Nanobody variants against the Roseobacteraceae protein annotated as membrane fusogenic activity

Target sequence: MSLADDLANKLAARVIAHVEKTGDDDMIAVMARALGDSSQTLQEAFVTSVRVQRAAIRAERLLRDRIAEFEAKKRTVKSDD

Starting nanobody (VHH) binder, numbered sequentially along the chain: EVQLVESGGGLVQPGRSLTLSCAASGFTASTALSGWYRQAPGKQRELVAAIFSTLLFYADSVKGRFTISRDNAKNSIYLQMNSLRPEDTALYYCAADPGYPDKTQYWGQGTQVTVSS

Predicted complex (target, then binder):
Amino acid sequence: MSLADDLANKLAARVIAHVEKTGDDDMIAVMARALGDSSQTLQEAFVTSVRVQRAAIRAERLLRDRIAEFEAKKRTVKSDD
Amino acid sequence: EVQLVESGGGLVQPGRSLTLSCAASGFTASTALSGWYRQAPGKQRELVAAIFSTLLFYADSVKGRFTISRDNAKNSIYLQMNSLRPEDTALYYCAADPGYPDKTQYWGQGTQVTVSS
């Protein structure tokens, strides 16, 4: 993994944590612009990393919710017994 | 030809300081993304610090103890390491991405830092 990818992933994680805590979605665009003023390579890596990590967060949430639904249905079926 | 040459490693006692240097040639350090990695035996290589323009990054394990800097006149990148701990023992590598038309990343040879009583 390149230095640009490593740095972009770490910056993306920090920005996503901020957005998740505060709802400041604008920070993603602000950071991307600031990076792009200096390095298009780093900007592209950052934007990609944000997309991947946010998709992963959504996917994990979906899986967690589906598992909980399935476990609740198991308890309901046993209760009807 | 791009070259990165590290120096400044050594054996030191815990609590002491070292400064690592990385002399760059074949590209302008002021316009590059540069950083320091380290790799301890049996562990994965990790990014310790990075510098690009005014942007600075530090791994959580070194924040407050290490400082990355650049001297544009000497075309060099430095890592000031203070309050050294045995856990900082590793081979330290300078890395750079000049960002100009190819995206090739360059590595130095590494300099050993050993922190031991």

All structures and outcomes are computed rather than measured, with each effect drawn from a comparison of predicted interfaces.

Trial 1 combines F57->L in CDR2 with Q105->Y in CDR3, and in simulations the variant binds less favorably than the starting design. Originally, binder F57 lies against target L7, K10 and R14, while binder Q105 rests on target S2 and L3 and hydrogen bonds to the L3 backbone. The variant cannot be placed reliably, so its contacts offer no explanation, and both substitutions are dropped.

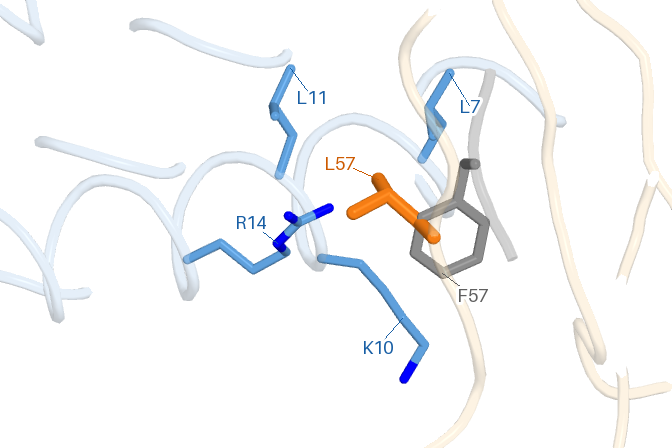
F57->L beside target L7, K10 and R14, with the old side chain gray, the new one orange and target residues blue. Throughout, dashed lines are the polar contacts of just the one model drawn; a bond that most other predictions lack is treated as absent in the text.

If we introduce L33->I in CDR1 and S53->T in CDR2 in trial 2, predicted binding holds about steady. Binder I33 keeps leucine's contacts with target L3 and A4 and reaches target L42, as binder F52 now also does. T53, like serine, only grazes target S38. The added packing brings no evident benefit, and the starting design stays.

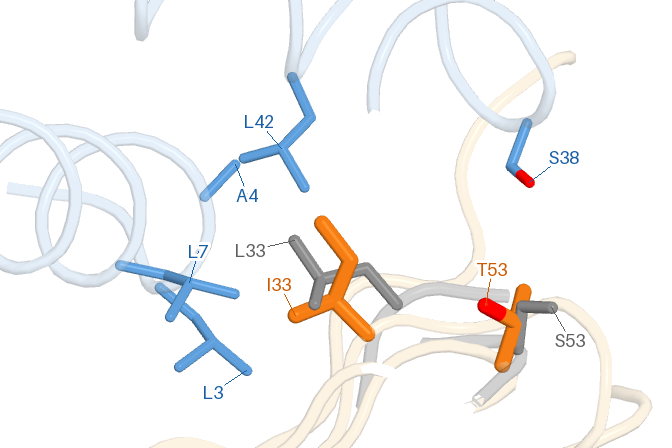
L33->I and S53->T with target L3, A4, S38 and L42.

In trial 3, the prediction is that F52->V in CDR2 makes binding stronger. Phenylalanine lies against target S38 and S39, whereas valine meets only S38. These small polar residues may accommodate a compact side chain more easily than an aromatic ring. This variant becomes the best design so far.

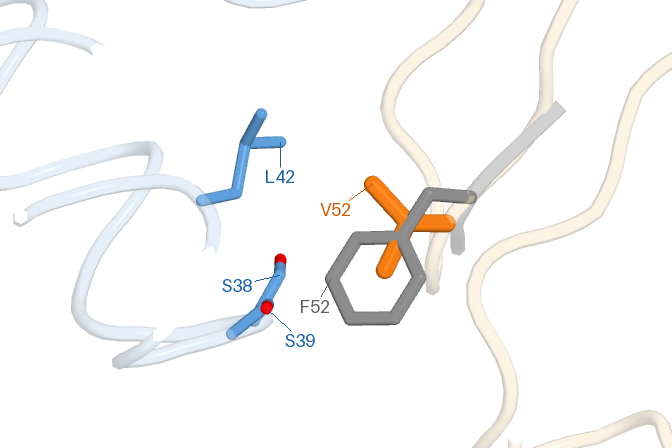
F52->V with target S38, S39 and L42.

Trial 4 pairs S34->A in CDR1 with F57->W, and the modelled variant binds about as favorably as the best design so far. Binder position 34 skims target L3 either way. Tryptophan still covers target L7 and K10 but leaves target R14, which also loses its hydrogen bond to the binder Y58 backbone and its salt bridge with binder D60. The larger ring may offset those losses. Neither substitution is kept.

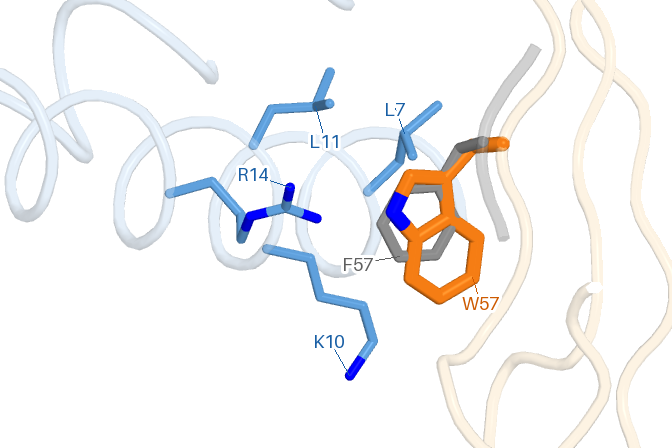
F57->W with target L7, K10 and R14.

With A50->L in CDR2 and D97->Y in CDR3, trial 5 gives much looser predicted binding. Beforehand, binder A50 sits against target L7, and binder D97 lightly brushes target A4 and T41. Larger side chains could crowd either site, but the variant has no dependable pose to show this, and it is discarded.

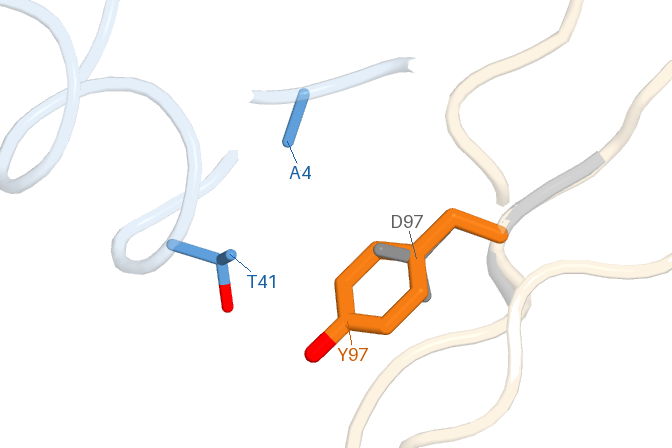
D97->Y overlaid on the earlier design's pose, with target A4 and T41.

In trial 6, the CDR1 substitutions L33->I and G35->T are predicted to make binding far weaker. In the best design so far, L33 contacts target L3 and A4, and G35 just reaches target L3; the variant's placement is uncertain. Because I33 is tolerated in trial 2, suspicion falls on threonine, which may need room that glycine does not. The pair is rejected.

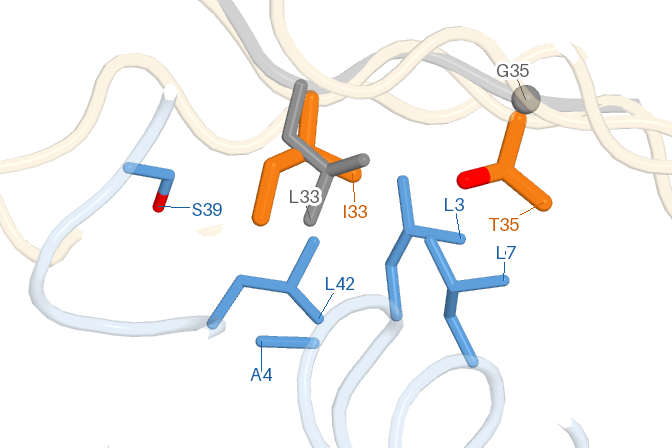
L33->I and G35->T overlaid on the earlier design's pose, with target L3, A4 and L42.

Trial 7 makes L55->K in CDR2 and Q105->W, and in simulations the variant binds far less favorably than the best design so far. It puts a charge where binder L55 grazes the nonpolar target L35, and replaces the glutamine that hydrogen bonds to the target L3 backbone with a bulky ring. Either could be costly, but no reliable complex emerges, and neither is kept.

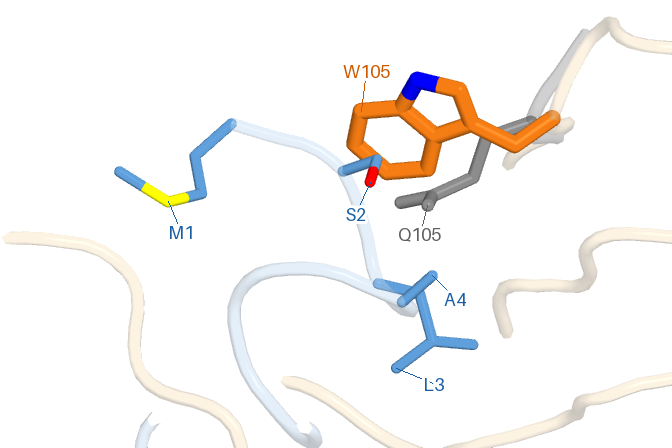
Q105->W with target M1, S2, L3 and A4.

If we introduce F57->L and Q105->I in trial 8, we see much looser predicted binding. The variant gives up the ring lying on target L7, K10 and R14 and the amide beside target S2 and L3, and its new contacts cannot be assigned. As in trial 1, the two positions change together, so their effects remain entangled. Both substitutions are dropped.

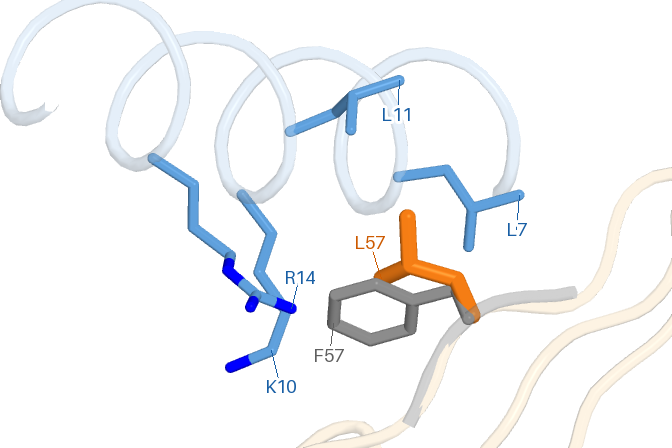
F57->L with target L7, K10, L11 and R14.

On the prediction for trial 9, D97->Q leaves binding about the same. Aspartate makes only glancing contact with target A4 and T41, while glutamine hydrogen bonds to the A4 backbone. The bond may simply repay the cost of taking an amide out of water. The binder retains D97.

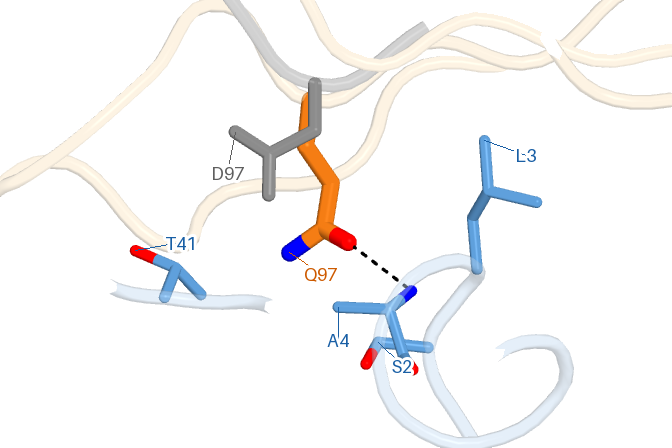
D97->Q with target S2, L3, A4 and T41.

Trial 10 makes K103->S in CDR3, and the modelled variant binds about as favorably as the best design so far. Lysine has no consistent partner on the target, and serine only skims target T41. The position appears peripheral, and the substitution is not carried forward.

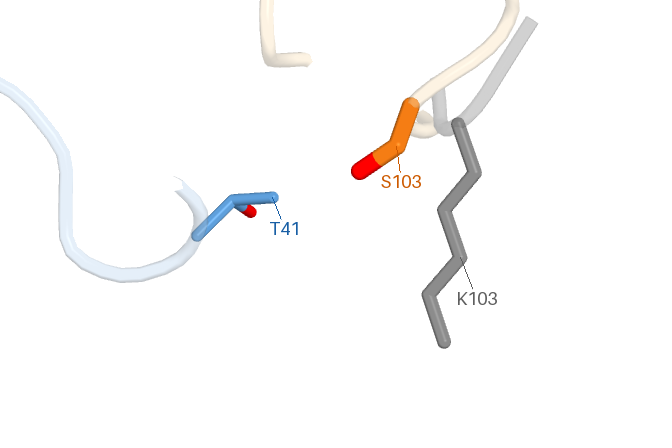
K103->S with target T41.

Introducing G35->M together with A95->K in CDR3 in trial 11 gives far looser predicted binding. Both original residues are small and lie just within reach of target L3. Long side chains, one of them charged, plausibly obstruct the space this leucine occupies, although the variant's pose is too uncertain to confirm it. The pair is discarded.

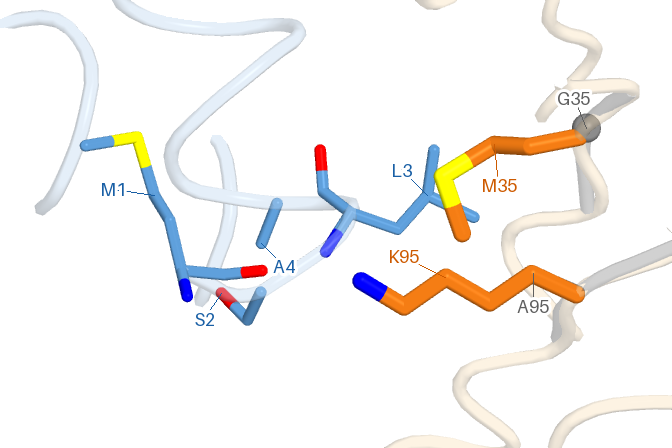
G35->M and A95->K overlaid on the earlier design's pose, with target S2, L3 and A4.

In trial 12, V52->T and A59->E in CDR2 are expected to make little difference to binding. Threonine, similar to valine in shape, trades packing against target S38 for a hydrogen bond to it, consistent with size mattering more than polarity here. Binder E59, like alanine, only brushes target R14 and forms no salt bridge, while binder L47 loses contact with target K10. The best design so far is unchanged.

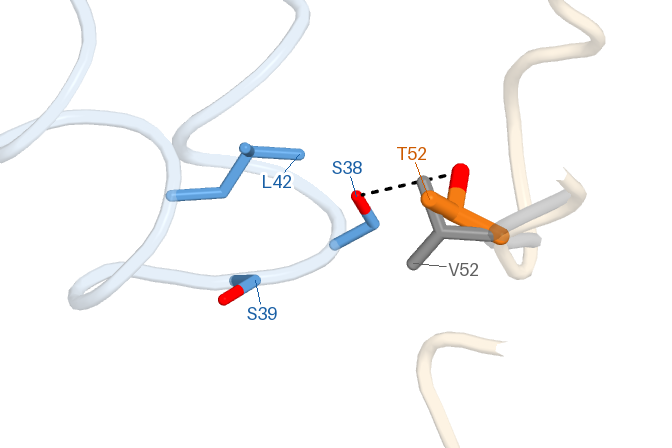
V52->T with target S38, S39 and L42.

Trial 13 combines G35->D with F57->M, and in simulations the variant binds far less favorably than the best design so far. Aspartate would bring a charge next to the hydrophobic target L3, and methionine removes the ring from target L7, K10 and R14. Without a trustworthy pose these remain possible causes, and the variant is set aside.

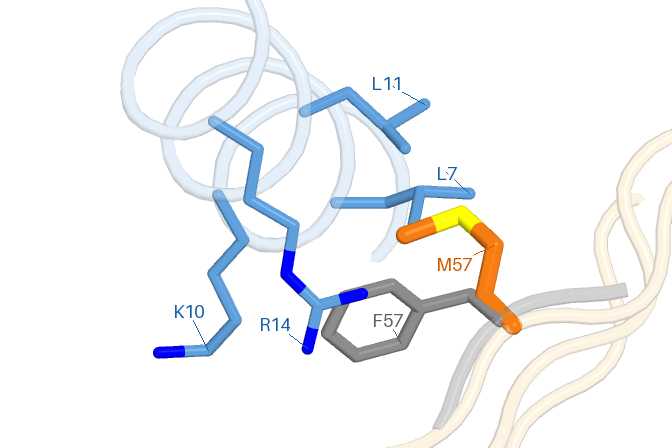
F57->M overlaid on the earlier design's pose, with target L7, K10 and R14.

If we introduce S53->G and F57->W in trial 14, we see tighter predicted binding. Binder position 53 still only grazes target S38. As in trial 4, W57 covers target L7 and K10, while target R14 loses its contacts with binder positions 57, 58 and 60. The contacts do not explain why this pairing fares better; glycine may let CDR2 relax around the larger ring. Both substitutions join F52->V in the best design so far.

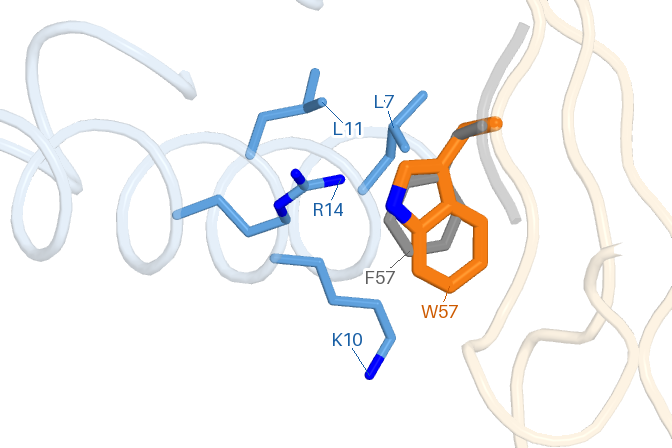
F57->W with target L7, K10, L11 and R14.

On the prediction for trial 15, A95->V makes binding no different to speak of. Valine rests against target L3, which alanine scarcely reaches, but binder Q105 loses its packing on that same leucine. The gain and loss may cancel, and A95 stays.

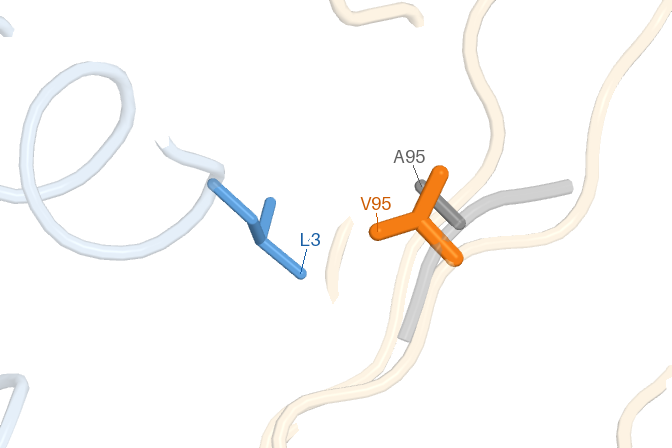
A95->V with target L3.

Trial 16 makes D97->I and P101->Y in CDR3, and the modelled variant binds more favorably than the best design so far. Isoleucine gives target A4 a nonpolar partner in place of a loosely touching charge. Whereas proline has no lasting contact, Y101 lies against target Q40 and makes a backbone hydrogen bond with target T41. Binder Y100 gains packing and a hydrogen bond at the target G36 backbone, and binder Y37 gains a hydrogen bond to the target L3 backbone. The loop may be settling closer, though neither substitution can be credited alone. Both are kept.

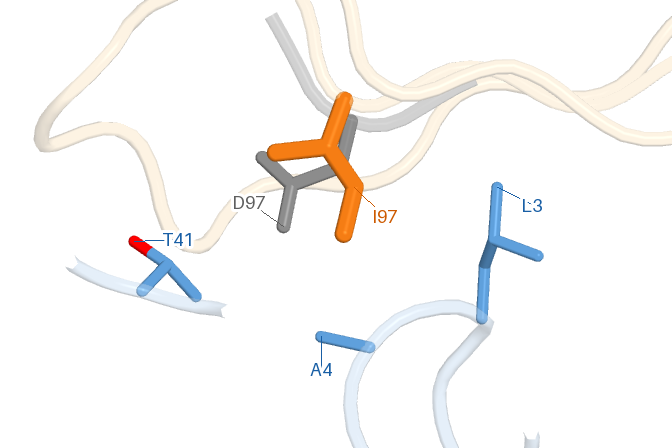
D97->I with target L3, A4 and T41.

The best design overall carries F52->V, S53->G, F57->W, D97->I and P101->Y, and is predicted to bind far more favorably than the start, with a confidently modelled interface.

Final sequence: EVQLVESGGGLVQPGRSLTLSCAASGFTASTALSGWYRQAPGKQRELVAAIVGTLLWYADSVKGRFTISRDNAKNSIYLQMNSLRPEDTALYYCAAIPGYYDKTQYWGQGTQVTVSS

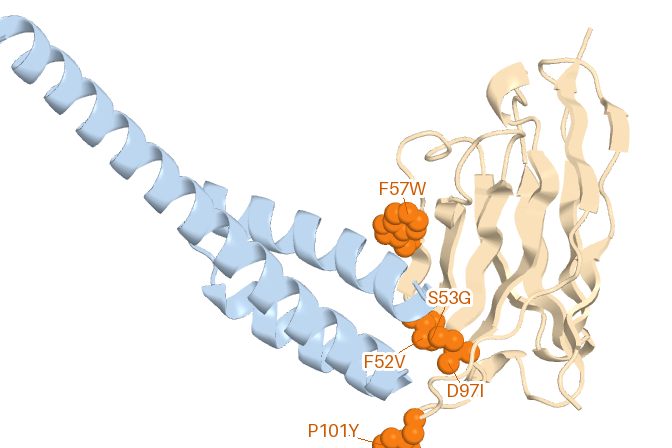
The whole final complex, with the target pale blue, the binder pale orange and side chains that differ from the start as orange spheres.

For this target, the predictions favor nonpolar cover over the helical face bearing L3, A4 and L7, supplied by binder L33, A50, I97 and framework L47, with an aromatic residue at 57 against target L7 and K10. Polar anchors accompany it: binder framework Y37 hydrogen bonds to target D6, and both Y37 and Q105 bond to the target L3 backbone. Along target G36 to T41, the favored binder has a compact valine or threonine at 52 and tyrosines at 100 and 101, which join D102 in backbone hydrogen bonding. G53 is supported only together with W57, and I97 only together with Y101. The salt bridge to target R14 appears dispensable.

The predictions disfavor phenylalanine at binder position 52. They also disfavor variants that give G35 a side chain, replace the ring at 57 with leucine or methionine, exchange Q105 for a bulky hydrophobic residue, put lysine at 55 or 95, or combine L50 with Y97, although these cautions all rest on paired substitutions. An added hydrogen bond or packing contact does not by itself ensure stronger predicted binding.